The target was the core-binding (CB) domain of the XerD-like tyrosine recombinase from Lactococcus lactis subsp. lactis.

Target sequence: MKLPNEIDEYLASRNFSENTRSNYHYDLVSLQAFFEDKSLTTENLELYKIQISNLSPAAQRRKISSANQYLLFLY

Starting nanobody, numbered sequentially along the chain: EVQLVESGGGLVQPGGSLRLSCAASGFRAIAFAMAWFRQAPGKEREGVSGIYTDGGTTYYADSVKGRFTISSDNAKNTVYLQMNSLRPEDTAVYYCARAIPFATNLLSPSEMYYWGKGTLVTVSS

Structure prediction before any mutation:
């Protein structure tokens, strides 16, 4: 299953603060790039978690939170 | 309209078996993970079993290991709970739930974002 790119639609549908919107935008663009050549599978979601594992705990939590919310918007 | 509909509950004698079904409809795709929870009267909702639907990896509460089996039929958007060797303490309303994509503990209700209405299982001697 290919990850569709609906990031702008998602962000427009939410009432985020400007800081939250900007942070989510960067996180979701990064998510989209990771899945450009990968299927949406539980295995590849784990690989994404590994890719971000060198970031601070707060950055990891933010990226996972935005990814969960976006994927729920899509699916 | 998205829906999770549980079925297969009923009255059964101790030692008996039941098979619960959870049919999903209206979602754009099948869930990455699904789980069964149960709630007995006056008690908190507790995790029973979970499954990652694309790999089939399963998890069980200690109290049901060896007796209950979770499975999925992705073509039918349906998850099952086979309950064998039932005991009176298994009496509860059983709920299926759809987990967030990055869920790591399928027995935790805080990682579920959508819940069915439940089906009653009564195990009575």
């Amino acid at each position: 299953m290919k990850l569709p790119n609906e990031i702008d639609e998602y962000l427009a549908s939410r009432n985020f603060s400007e800081n939250t919107r900007s942070n989510y935008h960067y996180d979701l663009v990064s998510l989209q790039a990771f899945f450009e050549d990968k299927s949406l599978t539980t295995e590849n979601l784990e690989l994404y978690k590994i890719q971000i594992s060198n970031l601070s705990p707060a950055a990891q939590r933010r990226k996972i939170s935005s990814a969960n919310q976006y994927l729920l918007f899509l699916y | 309209e998205v829906q999770l509909v549980e079925s297969g509950g009923g009255l059964v004698q101790p030692g008996g078996s039941l098979r619960l079904s959870c049919a999903a409809s209206g979602f754009r795709a099948i869930a990455f993970a699904m789980a069964w929870f149960r709630q007995a009267p006056g008690k908190e909702r507790e995790g029973v079993s979970g499954i990652y639907t694309d790999g089939g990896t399963t998890y069980y509460a200690d109290s049901v290991k060896g007796r209950f089996t979770i499975s999925s039929d992705n073509a039918k958007n349906t998850v099952y709970l086979q309950m064998n060797s039932l005991r009176p303490e298994d009496t509860a309303v059983y709920y299926c739930a759809r987990a967030i994509p990055f869920a790591t503990n399928l027995l935790s209700p805080s990682e579920m974002y959508y819940w069915g209405k439940g089906t009653l299982v009564t195990v009575s001697s």

All structures and effects on binding were computed, and none was measured.

In round 1, R28->F/D54->F was computed to be negative for binding relative to the starting design, which remained the parent. In CDR1, binder R28 had formed a salt bridge with target E6, hydrogen-bonded to the L74 backbone and lain against L74 and Y75, whereas F28 made no lasting contact. In CDR2, F54 kept only a backbone hydrogen bond to target T42. Lost polar interactions at either site could have been responsible.

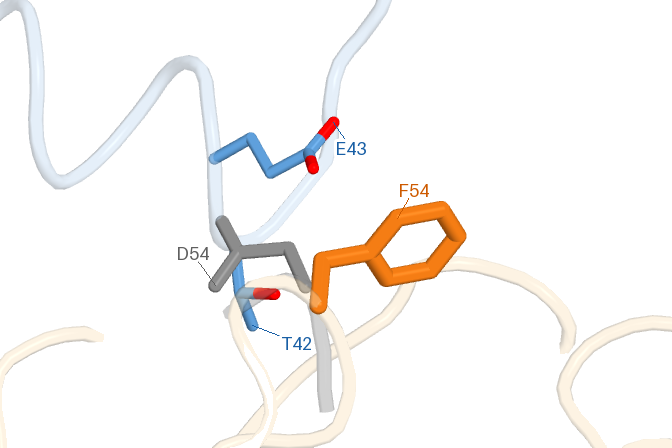
D54->F near target T42 and E43, with the old binder laid onto the new pose (old side chain gray, new orange, target residues blue). Only one of the repeated predictions is pictured each time, with dashes for its possible hydrogen bonds; the text goes by what most predictions agree on, which may be fewer bonds.

Once F102->A/Y113->R was introduced in round 2, predicted binding weakened. In CDR3, binder F102 had sat among target L45, Y48, K49, I64, A67 and N68, and binder Y113 against target L72. The variant could not be placed reliably, plausibly because alanine was too small for that largely nonpolar pocket.

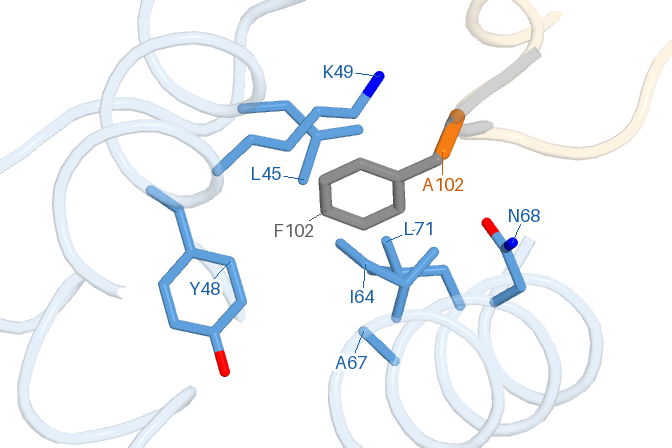
F102->A among target L45, Y48, K49, I64 and N68.

Round 3 concerned A29->G/I100->K, which left predicted binding about the same and was not kept. Glycine gave up the contacts of binder A29 with target M1 and Y75, and K100 only grazed target N68, where isoleucine had packed. Binder F32 gained contact with target M1, perhaps compensating.

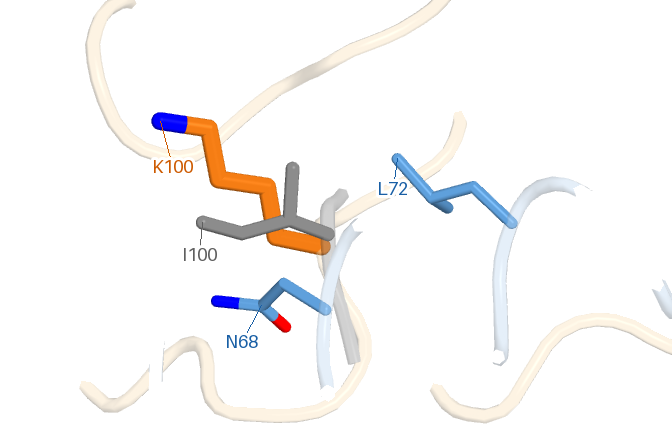
I100->K beside target N68 and L72.

Judged against the parent, R28->I/I100->K conferred little change in modelled binding in round 4 and was set aside. Binder I28 retained none of the arginine's contacts, although nearby I30 now reached target Y75. The salt bridge to target E6 therefore appeared dispensable, casting more suspicion on D54->F in round 1.

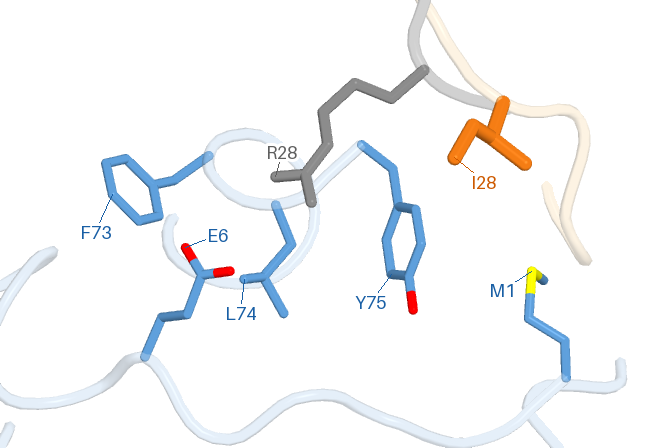
R28->I near target M1, E6, L74 and Y75.

Applied in round 5, D54->S/F102->V was predicted to be detrimental to binding. No dependable binding mode emerged. Both replacements shortened interface side chains, and valine may have been unable to span the pocket between target L45 and I64.

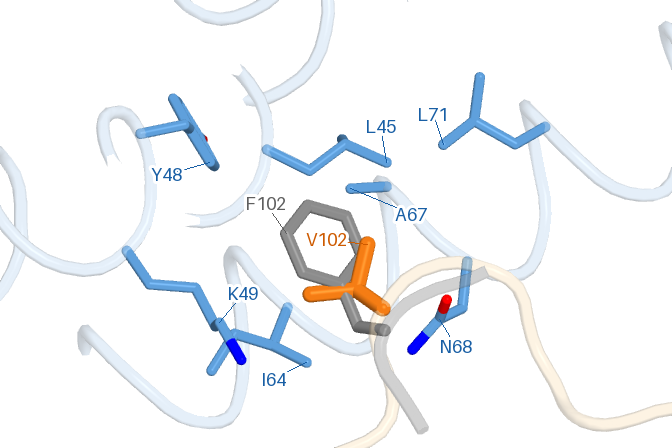
F102->V among target L45, Y48, K49, I64 and N68.

In round 6, D54->Y/I100->E decreased the predicted affinity. Binder E100 gained a hydrogen bond to target N68, but Y54 lost the aspartate's bonds to target T42 and merely brushed M1 and T41. A bulky ring seemed a poor substitute for a compact hydrogen-bond acceptor.

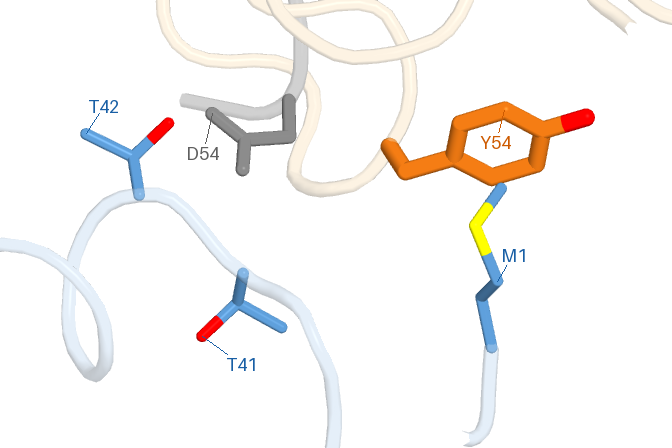
D54->Y near target M1, T41 and T42.

In round 7, R28->H/F102->M was computed to be positive for binding and became the parent. Binder H28 lay against target Y75 without the salt bridge. Binder M102 kept the pocket contacts except target A67 and added a backbone hydrogen bond to K49, while binder F32 gained target M1 and L71. Flexible methionine may have let the loop settle better, although neither replacement was tested alone.

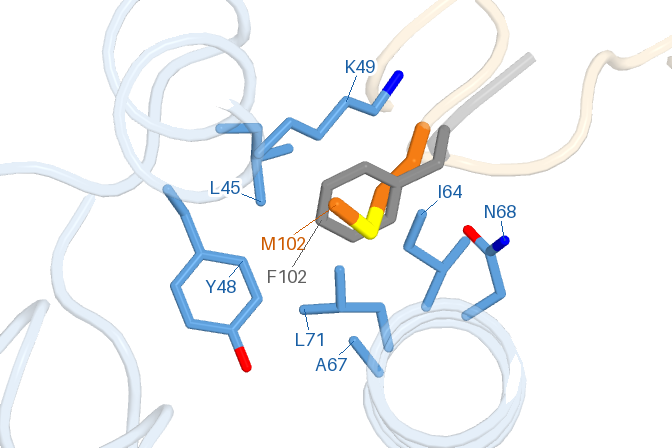
F102->M among target L45, Y48, K49, I64, A67 and N68.

With R98->F/I100->L in round 8, the nanobody became a weaker predicted binder. Binder R98 had donated a hydrogen bond to the backbone of target Y75, which a phenyl ring cannot do, and binder H28 and F32 also lost touch with Y75. Since L100 still met target N68, the loss of arginine was the likelier cause.

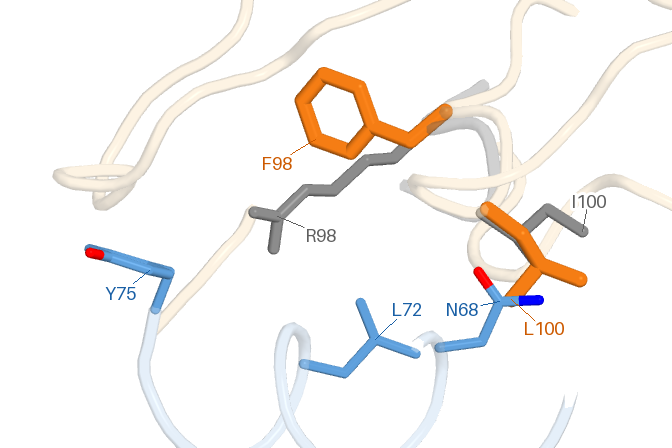
R98->F and I100->L near target N68, L72 and Y75.

Round 9 examined A31->I/D54->S, which hurt predicted binding greatly. Unlike alanine, binder I31 reached target L40 and Y75, but neighboring binder F32 lost target M1 and L40, suggesting competition for the same surface. Binder S54 still hydrogen-bonded to target T42 but lacked the aspartate's bond to its backbone.

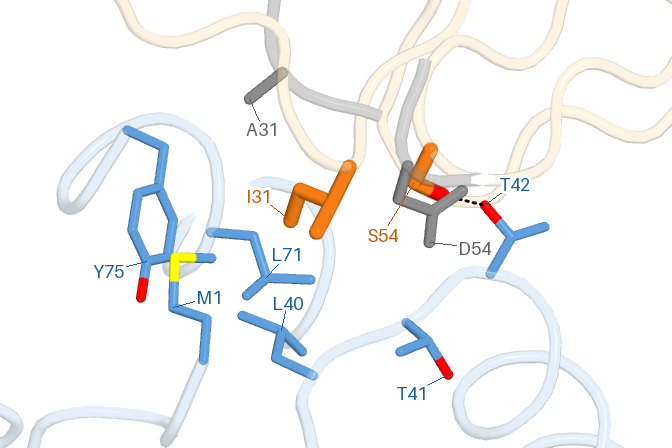
A31->I and D54->S near target M1, L40, T42 and Y75.

Relative to the parent, D54->S/I100->N conferred greatly diminished modelled binding in round 10. Binder S54 made no hydrogen bond to target T42 this time, and N100 only skimmed target N68 and L72. Both CDR2 and CDR3 appeared to have loosened their hold.

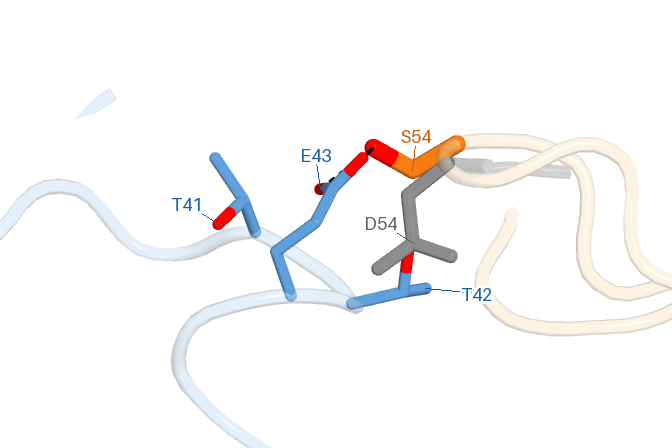
D54->S near target T41, T42 and E43, with the old binder laid onto the new pose.

In round 11, F27->W/M102->Y was predicted to be detrimental to binding. Binder W27 rested on target Y75, which phenylalanine had hardly reached. Binder Y102 gained a hydrogen bond to the backbone of target L45 but lost contact with Y48 and the backbone bond to K49. The pocket may have accommodated a rigid, polar-tipped ring less well than methionine.

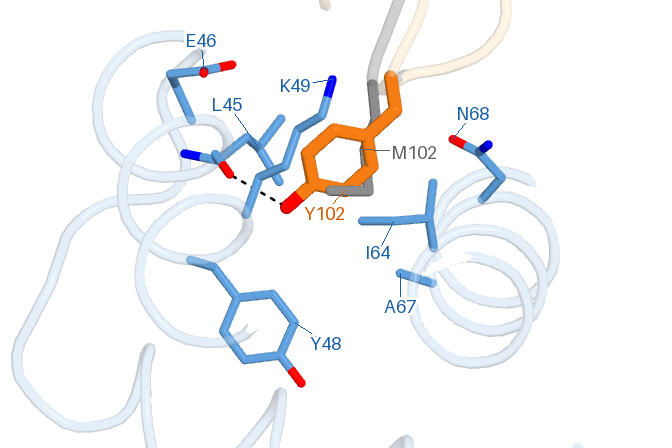
M102->Y among target L45, Y48, K49, I64 and N68.

In round 12, Y52->N/Y113->H increased the predicted affinity, and both replacements were carried forward. The smaller side chains kept the tyrosines' partners, with N52 against target T42 and H113 against target L72. Binder F32 gained target T42 and lost L71. These modest shifts did not clearly explain the improvement.

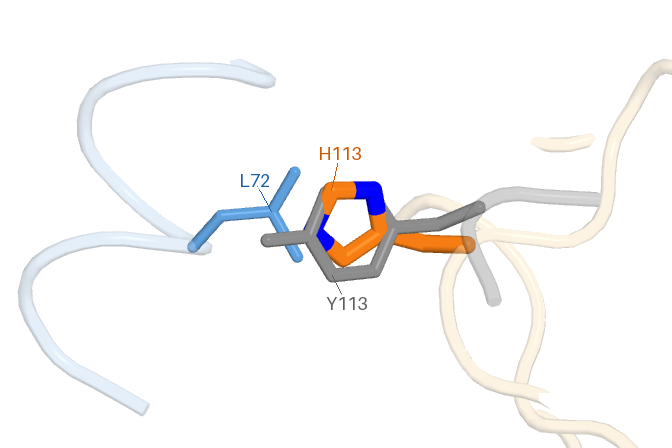
Y113->H beside target L72.

Computed against this new parent, F27->M/I100->G was strongly negative for binding in round 13. Binder M27 and G100 scarcely reached target Y75 and N68, respectively, where their predecessors had packed. Binder P101 also lost target N68, and M102 lost target L45. Glycine may have left CDR3 too flexible to seat these neighbors.

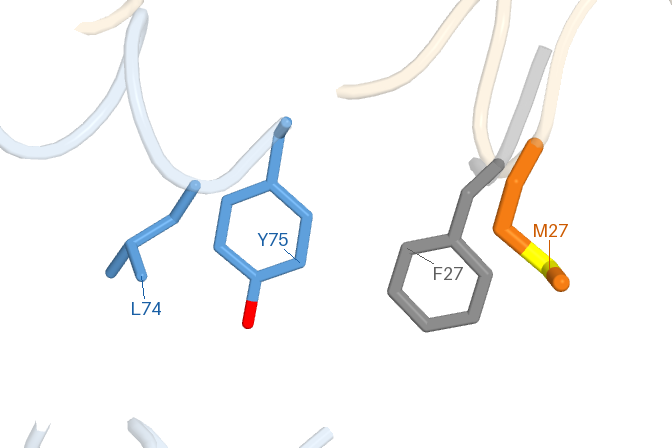
F27->M near target L74 and Y75.

Once I100->L/Y114->F was introduced in round 14, predicted binding was neither clearly tighter nor weaker, and the parent stood. Leucine preserved the contact with target N68, while F114 lost only a marginal one with target L72. A new hydrogen bond from binder T104 to target K49 brought no evident net gain, possibly because binder H28 lost target M1 and P101 lost target N68.

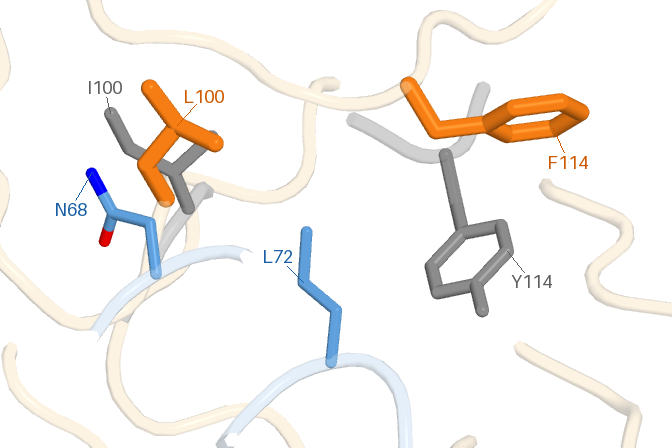
I100->L and Y114->F near target N68 and L72.

Round 15 turned to D54->I/M102->F, which hurt modelled binding severely. Binder I54 touched target T41, but its hydrocarbon side chain could not hydrogen-bond to T42. Restored F102 filled the pocket without the backbone bond to target K49. Either loss could have contributed.

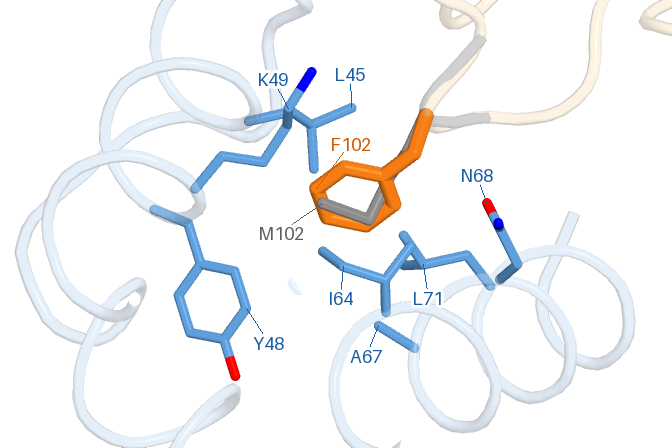
M102->F among target L45, Y48, K49, I64, A67 and N68.

Judged against the parent, H28->E/P101->D conferred much poorer predicted binding in round 16. Binder H28 had contacted target M1 and Y75, and P101 had nestled against target N68, L71 and L72. The variant had no reliable placement. Adding charge beside these mostly nonpolar residues, or removing proline's restraint on the loop, may have been responsible.

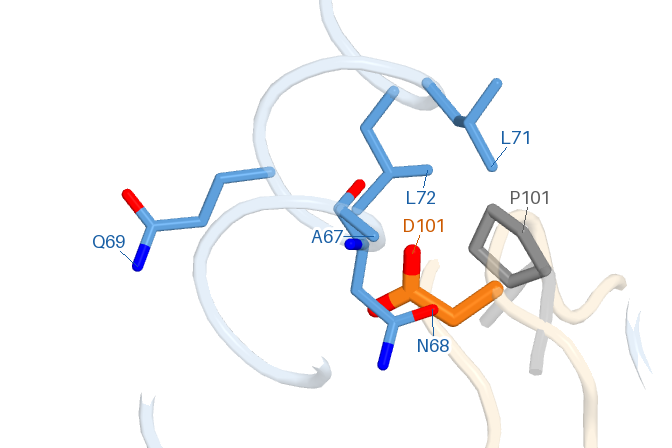
P101->D near target N68, L71 and L72, with the variant laid onto the earlier design's pose.

Applied in round 17, R98->S/M102->I was predicted to be highly detrimental to binding. The position of the nanobody was again uncertain. Serine was probably too short to reach the backbone of target Y75 as arginine had, and isoleucine, branched near the backbone like valine, may have fitted the pocket poorly.

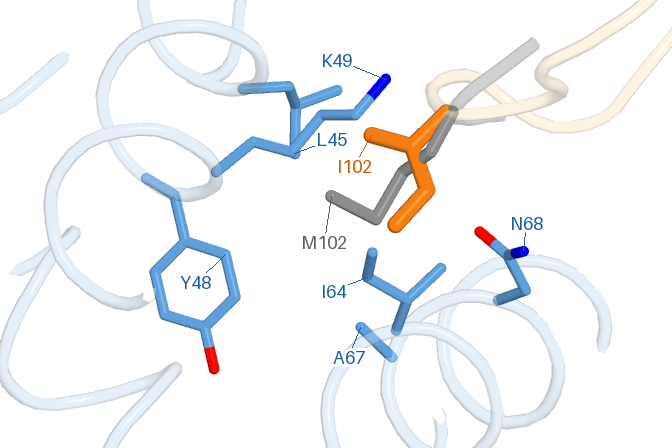
M102->I among target L45, Y48, K49, I64 and N68.

In round 18, F27->Y/I100->L increased the predicted affinity and gave the next parent. Binder Y27 and L100 kept the contacts with target Y75 and N68, respectively, while M102 gained target A67 and T104 hydrogen-bonded to target K49. Both gains had also accompanied leucine in round 14 without benefit. The difference may have lain in Y27, or in binder P101 staying against target N68.

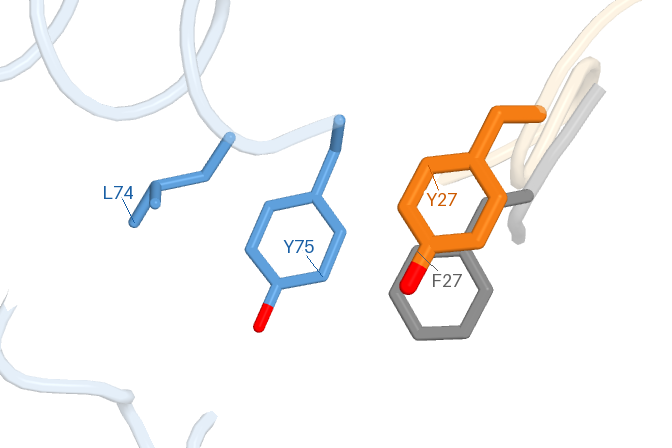
F27->Y near target L74 and Y75.

In round 19, D54->S/A103->V was computed to be strongly negative for binding. Binder S54 lost the hydrogen bonds to target T42. Binder V103 kept alanine's backbone bond to target K49, but M102 lost its own, and L100 came away from target N68. The result matched the other D54 replacements, although valine may also have disturbed CDR3.

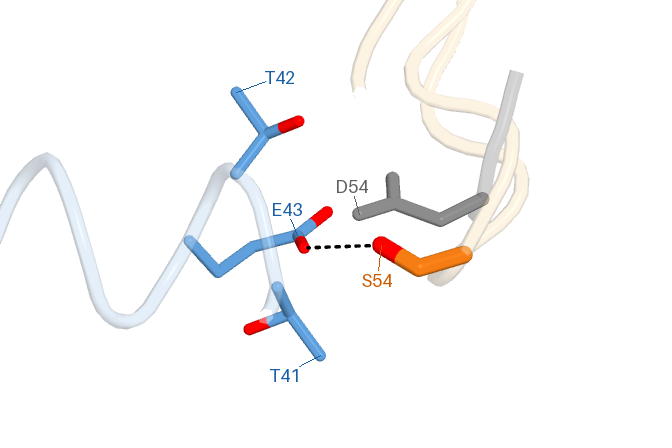
D54->S near target T41, T42 and E43.

The best design was that of round 18, carrying F27->Y/R28->H/Y52->N/I100->L/F102->M/Y113->H. It was predicted to bind far better than the starting nanobody, through a confidently modelled interface.

Final sequence: EVQLVESGGGLVQPGGSLRLSCAASGYHAIAFAMAWFRQAPGKEREGVSGINTDGGTTYYADSVKGRFTISSDNAKNTVYLQMNSLRPEDTAVYYCARALPMATNLLSPSEMHYWGKGTLVTVSS

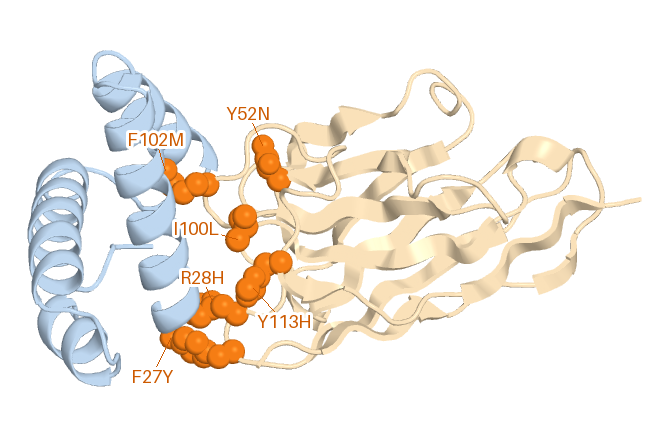
The final complex, with the target pale blue, the binder pale orange and side chains that differ from the start as orange spheres.

Overall, the predictions favored a long, flexible, nonpolar side chain at binder position 102, filling the pocket of target L45, Y48, K49, I64, A67 and N68. Methionine was supported there by binder L100 and P101 against the helix bearing target N68, and by hydrogen bonds from binder residues 102 to 104 to target K49. They also favored aspartate at binder position 54, bonded to the side chain and backbone of target T42. Every variant lacking it fared worse, although each carried a second replacement.

Around target Y75, the preferred binder offered aromatic Y27, H28 and F32, with R98 donating a hydrogen bond to the target backbone. Binder F32 also covered target M1, L40, T42 and L45. Binder N52 and H113, favored as a pair over tyrosines, sufficed against target T42 and L72, and a salt bridge to target E6 was not needed.

With the caution that all replacements came in pairs, the predictions argued against small or beta-branched residues or tyrosine at binder position 102, glycine, asparagine or glutamate at 100, acidic residues at 28 and 101 together, and any loss of D54 or R98.